# Antibody Fv mutations against single-stranded DNA-binding protein

The target is single-stranded DNA-binding protein from Ktedonobacterales.

Target sequence (possibly one domain): MAFELTGTVKYARRMKGEAKGSGKPYDFFSLIVLDPDEGERIPLQMSSDSPQFKELCDRDQTLIDQPIKVIIRRCLPGTKKDKNTGQETPTVRFFIKKVLFSTAAQPASR

Starting Fv, numbered sequentially along each chain: VH: QVQLQQSGAELVKPGASVKLSCTPSGFDTDFPSVQWVKQRPEQGLEWIGRILLKSGETKYDPKFQGKATITADTSSNTAYLQLSSLTSEDTAVYYCASIQIDIEQDERRTYWGQGTTVTVSS VL: DIEMTQSPSSLGVSVGEKVTMSCKSSQNLLSFITLRNKLAWYQQKPGQSPKLLIYWAGNRASGVPDRFTGTGSGTDFTLTISSVKAEDLAVYYCQQFLQRPRTFGAGTKLELK

Structure prediction before any mutation:
């Protein structure tokens, strides 16, 4: 299920390397969007095989402190255990399906 | 230390307008929005609306459309609340508030100004 | 608009007592996106601005004593003070921030007997 998210970019960086332990290679774009109405920081990832991956990498740090609109999906890959209580809670991951770079949307929203 | 500094108390006549200000200081953190809240004695808290400081985009409770106008000056990082056509129902304390999250700690923080008392008196 | 109903409207207590107060919303406050309940509790002492106590229904804000506990989910929420101190005499407001307009409960006033 896909969702639209609008906010301000607070972090934008390509993450590339190999995982410690397994040595598994990773290559993704990391983005953190702040929703100012809710006070939520939403960490987002875009896979290197996504059509817009190169465009995000080229924009990189110029995205920071700029408004952004993205289409995202939520994923619940597992749980994590609270080290103090032992209680398990769901982990939540957000993946970018599409970035809407155009500012040609609603002129009346000014 | 982060705080929201509000303008001083106002004593105004019915039918007039007043413009209140709210200026964030202690800029260790980003204040992306300023919200305005009305409180009358014994009547609790009413959300008026908010402005996003970077875009100027506003949203209002429909009850306050036509009464309240929220603006900002991005160069001074100051938000304003203008109240028009004042009546005795507008006598209240008006607070500004800002919500942010600590990026490193993933903590929601809310900061409130000290409040501005508006008294509408004939 | 999401209506917030607090009960009781006022509550007389002695220092050291356990206090429980209720907040009910007209709609589910669980965010479909983040899986967080978009509910906050505020404390307002006489002559002061509100102070954030609890956010996301159960998260204690920085500097808030651990005698303050928020519980509940969906539409039913509770603020508990495990052992009331004199400095806890205030009005307590719940507030939803799931959707606009943001709305507050009418408050629960905590008074000494």
């Amino acid at each position: 299920m896909a969702f639209e998210l609008t906010g301000t970019v607070k972090y934008a960086r390509r993450m590339k390397g190999e995982a410690k332990g397994s040595g598994k290679p990773y290559d993704f774009f990391s983005l953190i969007v702040l929703d100012p109405d809710e006070g939520e920081r939403i960490p987002l990832q875009m896979s290197s095989d996504s059509p817009q991956f190169k465009e995000l990498c080229d924009r990189d740090q110029t995205l920071i402190d700029q408004p952004i609109k993205v289409i995202i999906r939520r994923c619940l890959p597992g749980t994590k255990k609270d080290k103090n209580t032992g209680q398990e809670t769901p982990t939540v991951r957000f993946f970018i399906k599409k970035v809407l770079f155009s500012t040609a949307a609603q002129p009346a929203s000014r | 230390q982060v705080q929201l500094q509000q303008s001083g108390a106002e004593l105004v006549k019915p039918g007039a307008s007043v413009k209140l200000s709210c200026t964030p200081s202690g800029f260790d953190t980003d204040f992306p929005s300023v919200q305005w809240v009305k409180q009358r004695p014994e009547q609790g808290l009413e959300w008026i609306g908010r402005i996003l400081l970077k875009s100027g985009e506003t949203k209002y409770d429909p009850k306050f459309q036509g009464k309240a106008t929220i603006t900002a000056d991005t160069s001074s990082n100051t938000a304003y609340l203008q109240l028009s056509s004042l009546t005795s129902e507008d006598t209240a304390v008006y607070y500004c508030a800002s919500i942010q999250i600590d990026i490193e700690q993933d903590e929601r923080r809310t900061y409130w100004g000290q409040g501005t008392t508006v008294t509408v008196s004939s | 608009d999401i209506e917030m109903t607090q009960s009781p409207s006022s509550l007389g207590v002695s220092v050291g007592e356990k206090v429980t107060m209720s907040c009910k919303s007209s709609q589910n406050l669980l965010s479909f996106i983040t899986l967080r309940n978009k509910l906050a509790w505020y404390q307002q002492k006489p002559g002061q601005s509100p102070k954030l106590l609890i956010y996301w229904a159960g998260n204690r804000a920085s500097g808030v004593p651990d005698r303050f506990t928020g519980t509940g989910s969906g539409t039913d929420f509770t603020l508990t003070i495990s052992s009331v101190k004199a400095e806890d005499l205030a009005v307590y407001y719940c507030q939803q921030f799931l959707q606009r307009p943001r709305t507050f409960g009418a408050g629960t006033k905590l008074e000494l007997k």

All structures and binding effects described here are computed predictions, with no laboratory measurement behind them.

## 1. Heavy S33L, heavy I101L and light R36T

In the starting design, which is the first baseline, heavy S33 grazes target P36, heavy I101 rests on target L34 and G39, and light R36 forms a salt bridge with target E40.

The mutant scores far below the baseline and is dropped. It cannot be placed reliably on the target, so its contacts are unknown. Threonine cannot replace the arginine's charge, which may contribute, but any of the three mutations could be responsible.

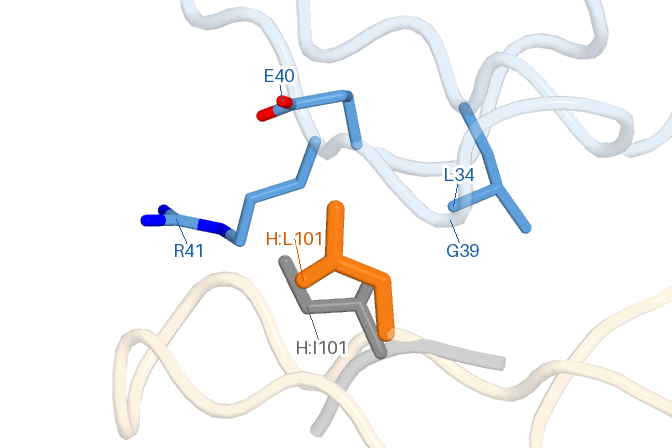
Heavy I101L laid onto the starting pose, with the old side chain in gray, the new one in orange and target L34, G39, E40 and R41 in blue. The close-ups each come from a single predicted structure, whose polar contacts are dashed; the text counts only contacts that most of the models share.

## 2. Light I33L

Light I33, in CDR-L1, lies against the aromatic rings of target F3 and F94.

Leucine scores above isoleucine, and the mutant becomes the baseline. It meets the same rings, while light W56 stops packing against target E40. Moving the side chain's branch away from the backbone may ease the fit into this hydrophobic patch.

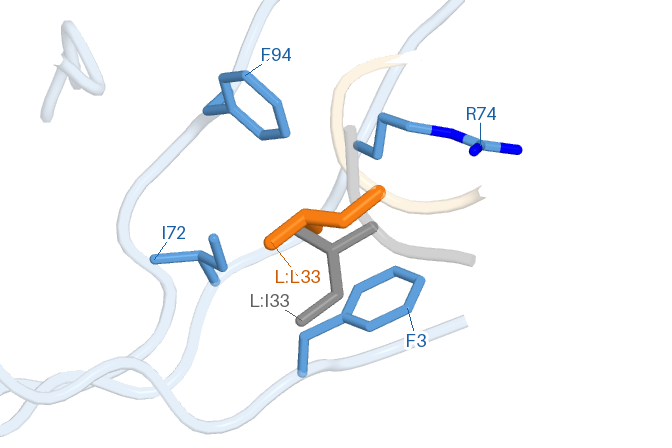
Light I33L beside target F3, I72, R74 and F94.

## 3. Light L35I

In the current baseline, light L35 of CDR-L1 sits against target L76 and P90.

This mutant scores level with the baseline, so leucine stays. Isoleucine keeps target P90 and trades L76 for V92, apparently an even exchange of hydrophobic contact.

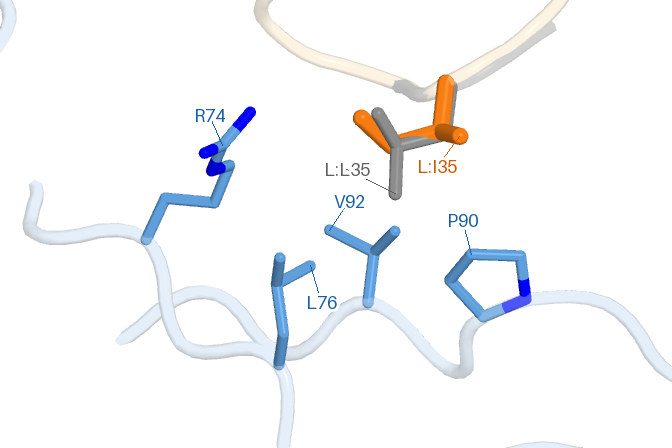
Light L35I among target R74, L76, P90 and V92.

## 4. Heavy R50K, L52R and I99V

In CDR-H2, heavy R50 pairs with target D37 and heavy L52 brushes target P36. Heavy I99, in CDR-H3, lightly touches target P36 and G39.

Together the mutations score below the baseline and are discarded. Lysine preserves the salt bridge, the new arginine only skims target P36 and D37, and valine has no lasting contact. The cost may come from adding a charge that finds no firm partner or from shortening heavy I99.

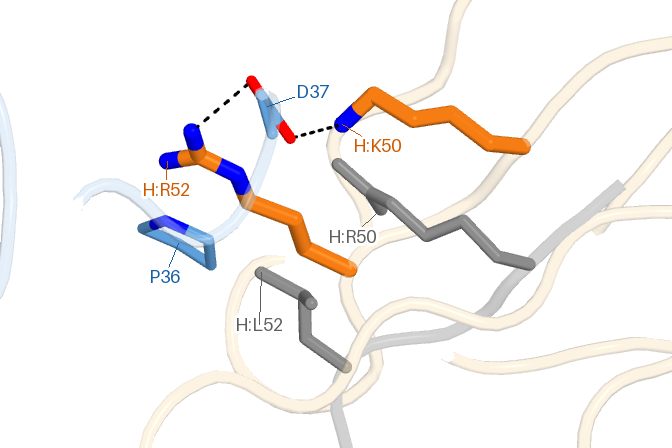
Heavy L52R and R50K near target P36 and D37.

## 5. Heavy Q105T

Heavy Q105 lies in CDR-H3 and has no consistent contact with the target.

Threonine scores about the same and is not kept. It also stays clear of the target. Elsewhere, heavy R108 gains a hydrogen bond to the backbone of target G39, and light L33 gains a backbone hydrogen bond to target R74, with no evident benefit to predicted binding.

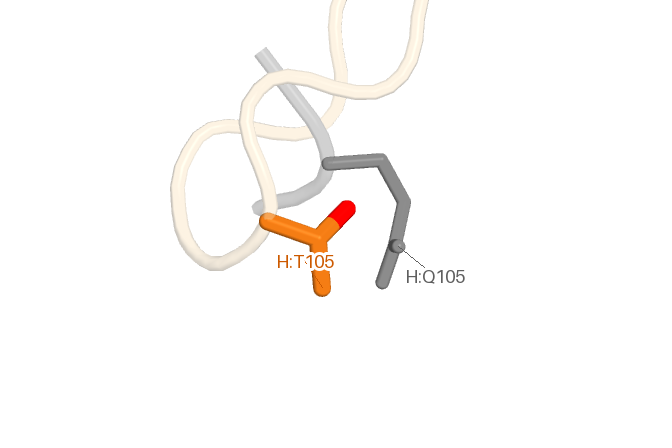
Heavy Q105T, with no target residue close enough to draw.

## 6. Heavy D102S, heavy E104Y and light F32S

In CDR-H3, heavy D102 just reaches target R41, and heavy E104 has no stable partner. Light F32 leans on target F3 and makes a backbone hydrogen bond to target R74.

The combination scores above the baseline, and all three mutations carry forward. Heavy S102 and Y104 both graze target R41, and light S32 keeps the hydrogen bond without the ring's packing. Heavy D106 and light K38 lose their packing against target R41 and E40, respectively.

These contacts do not explain the gain. Removing two negative charges may help near the acidic target residues D37, E38 and E40, though no mutation is tested alone.

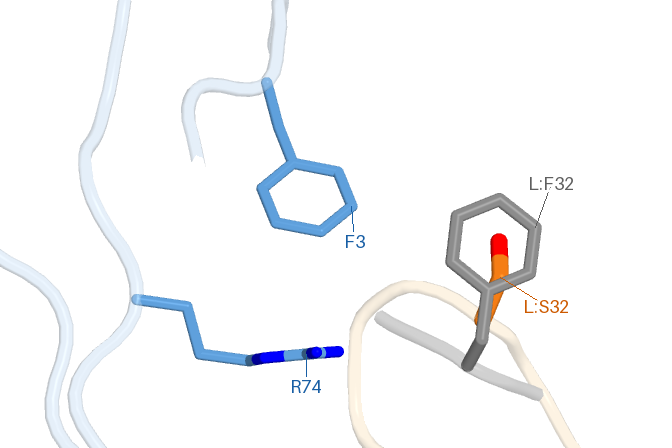
Light F32S next to target F3 and R74.

## 7. Heavy R50H, light S32G and light L33M

Heavy R50 forms a salt bridge with target D37. Light S32 and L33 both make backbone hydrogen bonds to target R74, and the leucine also contacts target F3 and F94.

The result is roughly a tie, and the baseline stands. Histidine gives up the salt bridge, while glycine and methionine reproduce the earlier contacts. Backbone bonds can survive a change of side chain, and methionine seems to suit the aromatic patch.

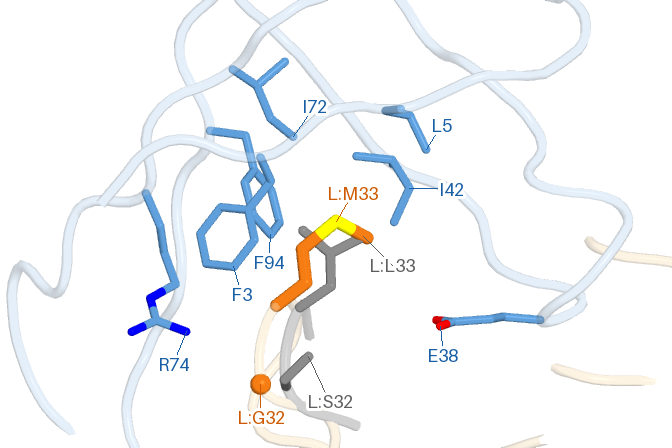
Light L33M and S32G, with target residues including F3, R74 and F94.

## 8. Heavy I101L, light F97G and light R100V

Heavy I101 fits against target L34, G39 and R41. In CDR-L3, light F97 lies on target E38, while light R100 pairs with target D37 and meets target R110 through packing and a hydrogen bond to its backbone.

This set scores below the baseline and is left behind. Leucine packs only against target R41, glycine hardly reaches target E38, and valine loses touch with the target. Heavy S102 and Q105 gain backbone hydrogen bonds to target R41, and heavy I103 moves from target K10 to Y11. The losses probably outweigh these gains, but each mutation's share is unknown.

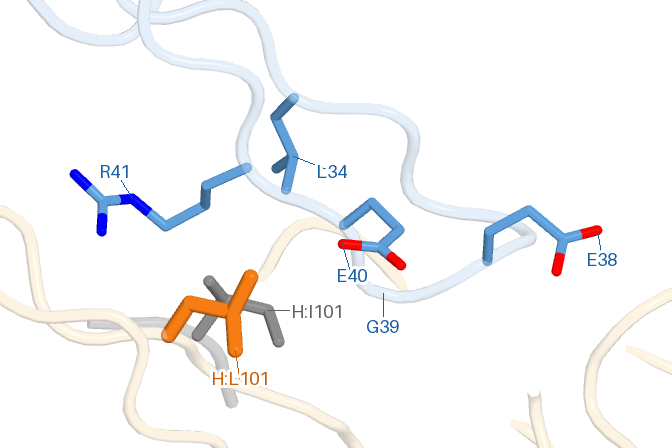
Heavy I101L with target L34, E38, G39, E40 and R41.

## 9. Light T34Y and F97K

Light T34, in CDR-L1, makes glancing contact with target E40, I42, V92 and F94. Light F97 rests against target E38.

The pair scores below the baseline, which is retained. Tyrosine hydrogen-bonds to target D35 and presses on E40, I42 and F94, while lysine finds no steady partner. The pose shifts: heavy R108 gains a salt bridge to target E40, but those from light R36 to target E40 and heavy D106 to target R41 break. The bulky tyrosine may displace the Fv, or the missing light F97 ring may matter more.

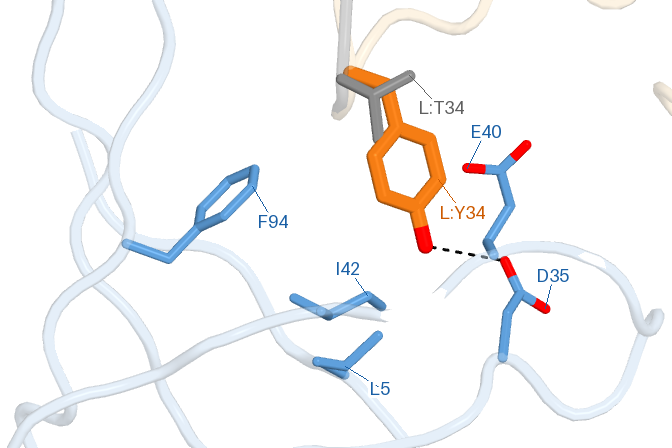
Light T34Y among target L5, D35, E40, I42 and F94.

## 10. Heavy Q35V, light L33F and light K38G

Heavy Q35, in CDR-H1, brushes target D37. Light L33 contacts target F3 and F94 and has a backbone hydrogen bond to target R74. Light K38 forms a salt bridge with target E40.

Scoring far below the baseline, the mutant is set aside. Phenylalanine reaches further, adding target L5, I42 and I72, but loses the backbone bond. Neither valine nor glycine holds a target contact. The lost salt bridge and hydrogen bond are plausible causes, and broader hydrophobic contact does not rescue the combination.

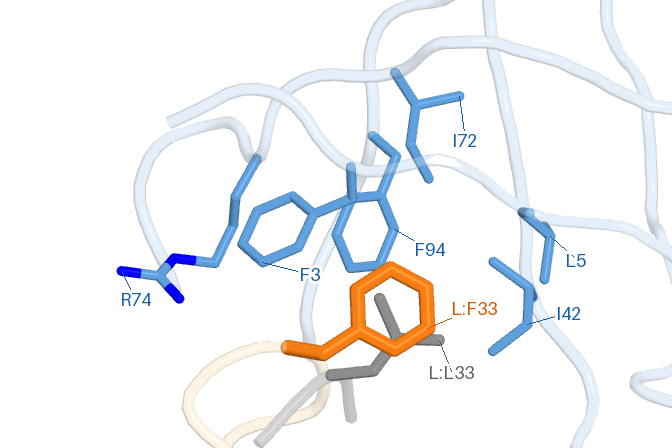
Light L33F with target F3, L5, I42, I72, R74 and F94.

## 11. Heavy Q105E

In this baseline, heavy Q105 lightly touches target R41.

Glutamate scores on a par with glutamine and is not adopted. It too only grazes the arginine and forms no salt bridge, which suggests that a loosely placed opposite charge adds little.

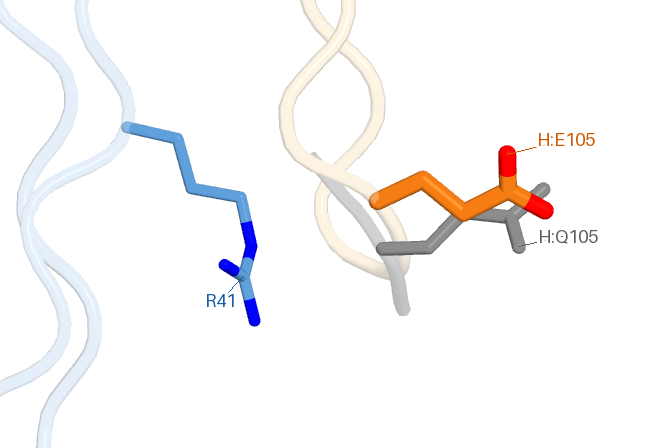
Heavy Q105E near target R41.

## 12. Light R60K

Light R60, in CDR-L2, makes marginal contact with target N84.

The score is essentially unchanged, and arginine remains. Lysine keeps both the charge and the faint contact, so the target probably sees little difference.

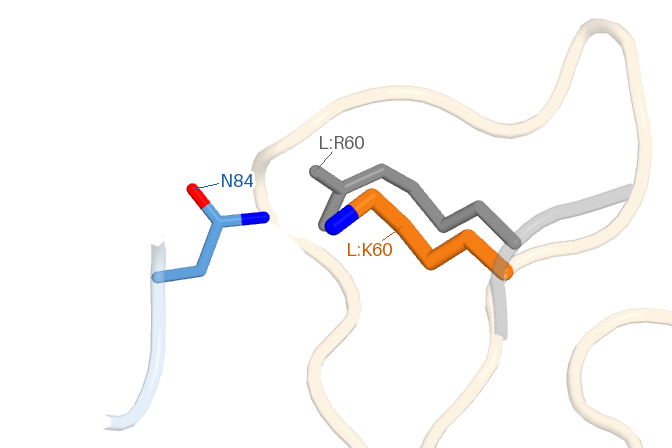
Light R60K beside target N84.

## 13. Heavy R50S

Heavy R50 reaches from CDR-H2 to form a salt bridge with target D37.

Serine scores about even with arginine, leaving the baseline in place. The salt bridge disappears and serine makes no lasting contact, so this bridge appears dispensable. One possible reason is that light R100 also pairs with target D37.

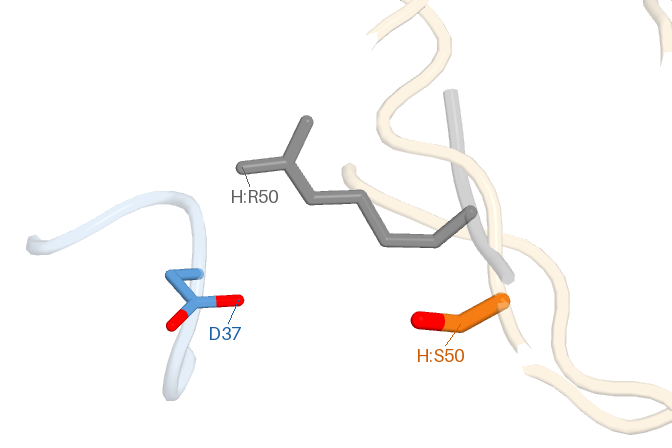
Heavy R50S near target D37.

## 14. Heavy L52N and I101V

Heavy L52 now lies against target P36, and heavy I101 against target L34, G39 and R41.

The double mutant scores above the baseline and replaces it. Asparagine has no regular contact with the target, and valine keeps target L34 and G39 while releasing R41. Heavy F31, in CDR-H1, newly settles onto target P36, D37 and E38. Less bulk at the mutated positions may let that ring approach, though the two mutations cannot be credited separately.

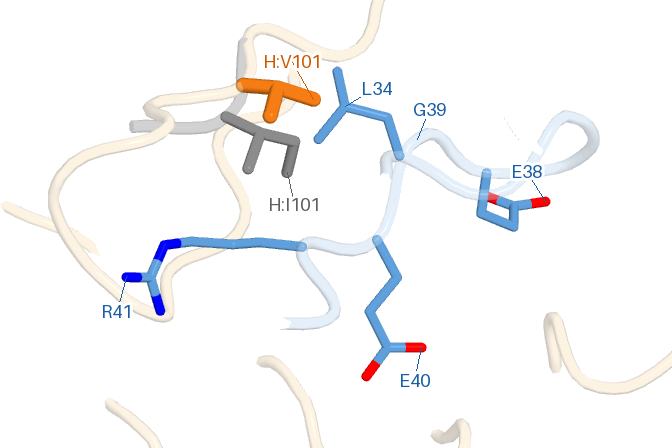
Heavy I101V with target L34, E38, G39, E40 and R41.

## 15. Heavy F31Y, K54R and Q105T

Heavy F31 covers target P36 through G39. Heavy K54, in CDR-H2, has no persistent contact, and heavy Q105 skims target R41.

With these mutations the design scores below the baseline, and none is kept. Tyrosine retains only a light touch on target P36, arginine stays off the target, and threonine still skims R41. Heavy R108 gains a hydrogen bond to the backbone of target E38. The lost ring packing may explain the drop, but the added hydroxyl need not be its cause.

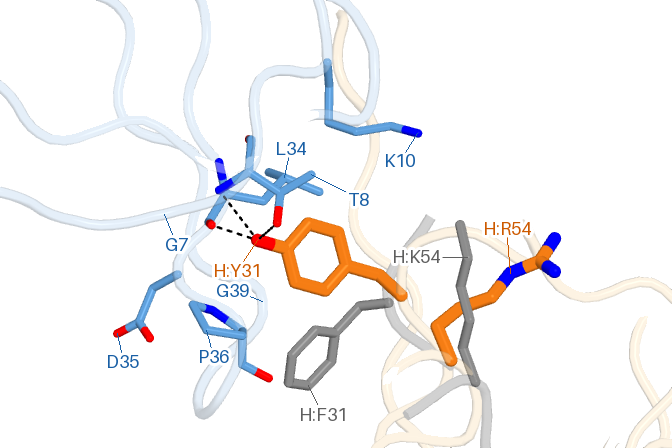
Heavy F31Y and K54R, with target residues including K10, L34, P36 and G39.

## 16. Heavy Q105T

Heavy Q105, at the edge of target R41, is now mutated alone in the current baseline.

The mutant scores below the baseline, so glutamine stays. Threonine's own contact is just as faint, yet heavy D30 loses packing against target K10, and heavy F31 against target P36 and D37. Its branched side chain may reshape CDR-H3 and disturb CDR-H1 indirectly. That would fit the neutral result in mutant 5, which precedes the heavy F31 packing, and could account for some or all of the drop in mutant 15.

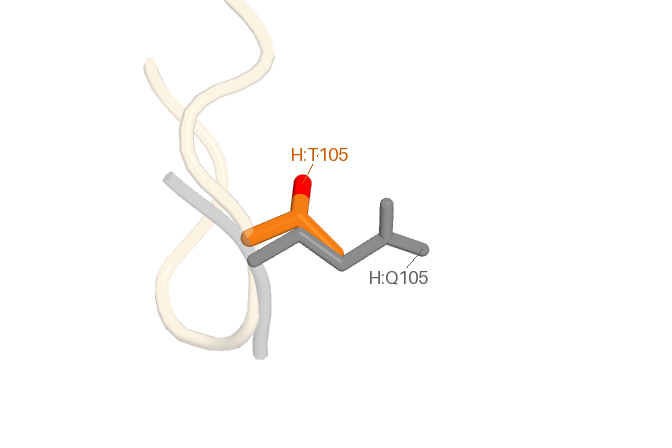
Heavy Q105T, with no target residue within drawing range.

## The best design

Mutant 14 is the best overall and scores far above the start, with a confidently predicted interface. It carries heavy L52N, I101V, D102S and E104Y, together with light F32S and I33L.

Final Fv: VH: QVQLQQSGAELVKPGASVKLSCTPSGFDTDFPSVQWVKQRPEQGLEWIGRINLKSGETKYDPKFQGKATITADTSSNTAYLQLSSLTSEDTAVYYCASIQVSIYQDERRTYWGQGTTVTVSS VL: DIEMTQSPSSLGVSVGEKVTMSCKSSQNLLSSLTLRNKLAWYQQKPGQSPKLLIYWAGNRASGVPDRFTGTGSGTDFTLTISSVKAEDLAVYYCQQFLQRPRTFGAGTKLELK

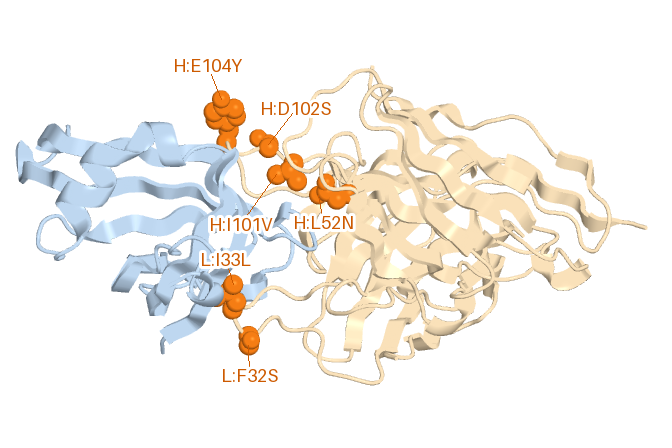
The final complex, with the target in pale blue, the Fv in pale orange and side chains that differ from the start as orange spheres.

## What this target wants from a binder

The predictions favor positive side chains around the target's acidic stretch. Light R36 and K38 pair with target E40, light R102 and heavy R108 with target E38, and light R100 with target D37. Heavy R50 also pairs with target D37 but is replaceable. Acidic heavy D30 and D106 meet target K10 and R41.

The same region takes close nonpolar packing: aromatic rings at heavy F31 and light F97, heavy I99 on target E38, heavy I103 on target K10, and a compact valine at heavy 101 against target L34 and G39.

At target F3 and F94, the models prefer leucine to isoleucine at light 33, with methionine apparently tolerated. Light 32 can be small and still make its backbone bond to target R74, and light 35 accepts leucine or isoleucine near target P90.

The predictions argue against heavy Q105T once heavy F31 is packed. With less certainty, because these appear only in combinations, they also disfavor removing light R36, K38, F97 or R100, placing aromatic bulk at light 33 or 34, and using leucine at heavy 101 or arginine at heavy 52.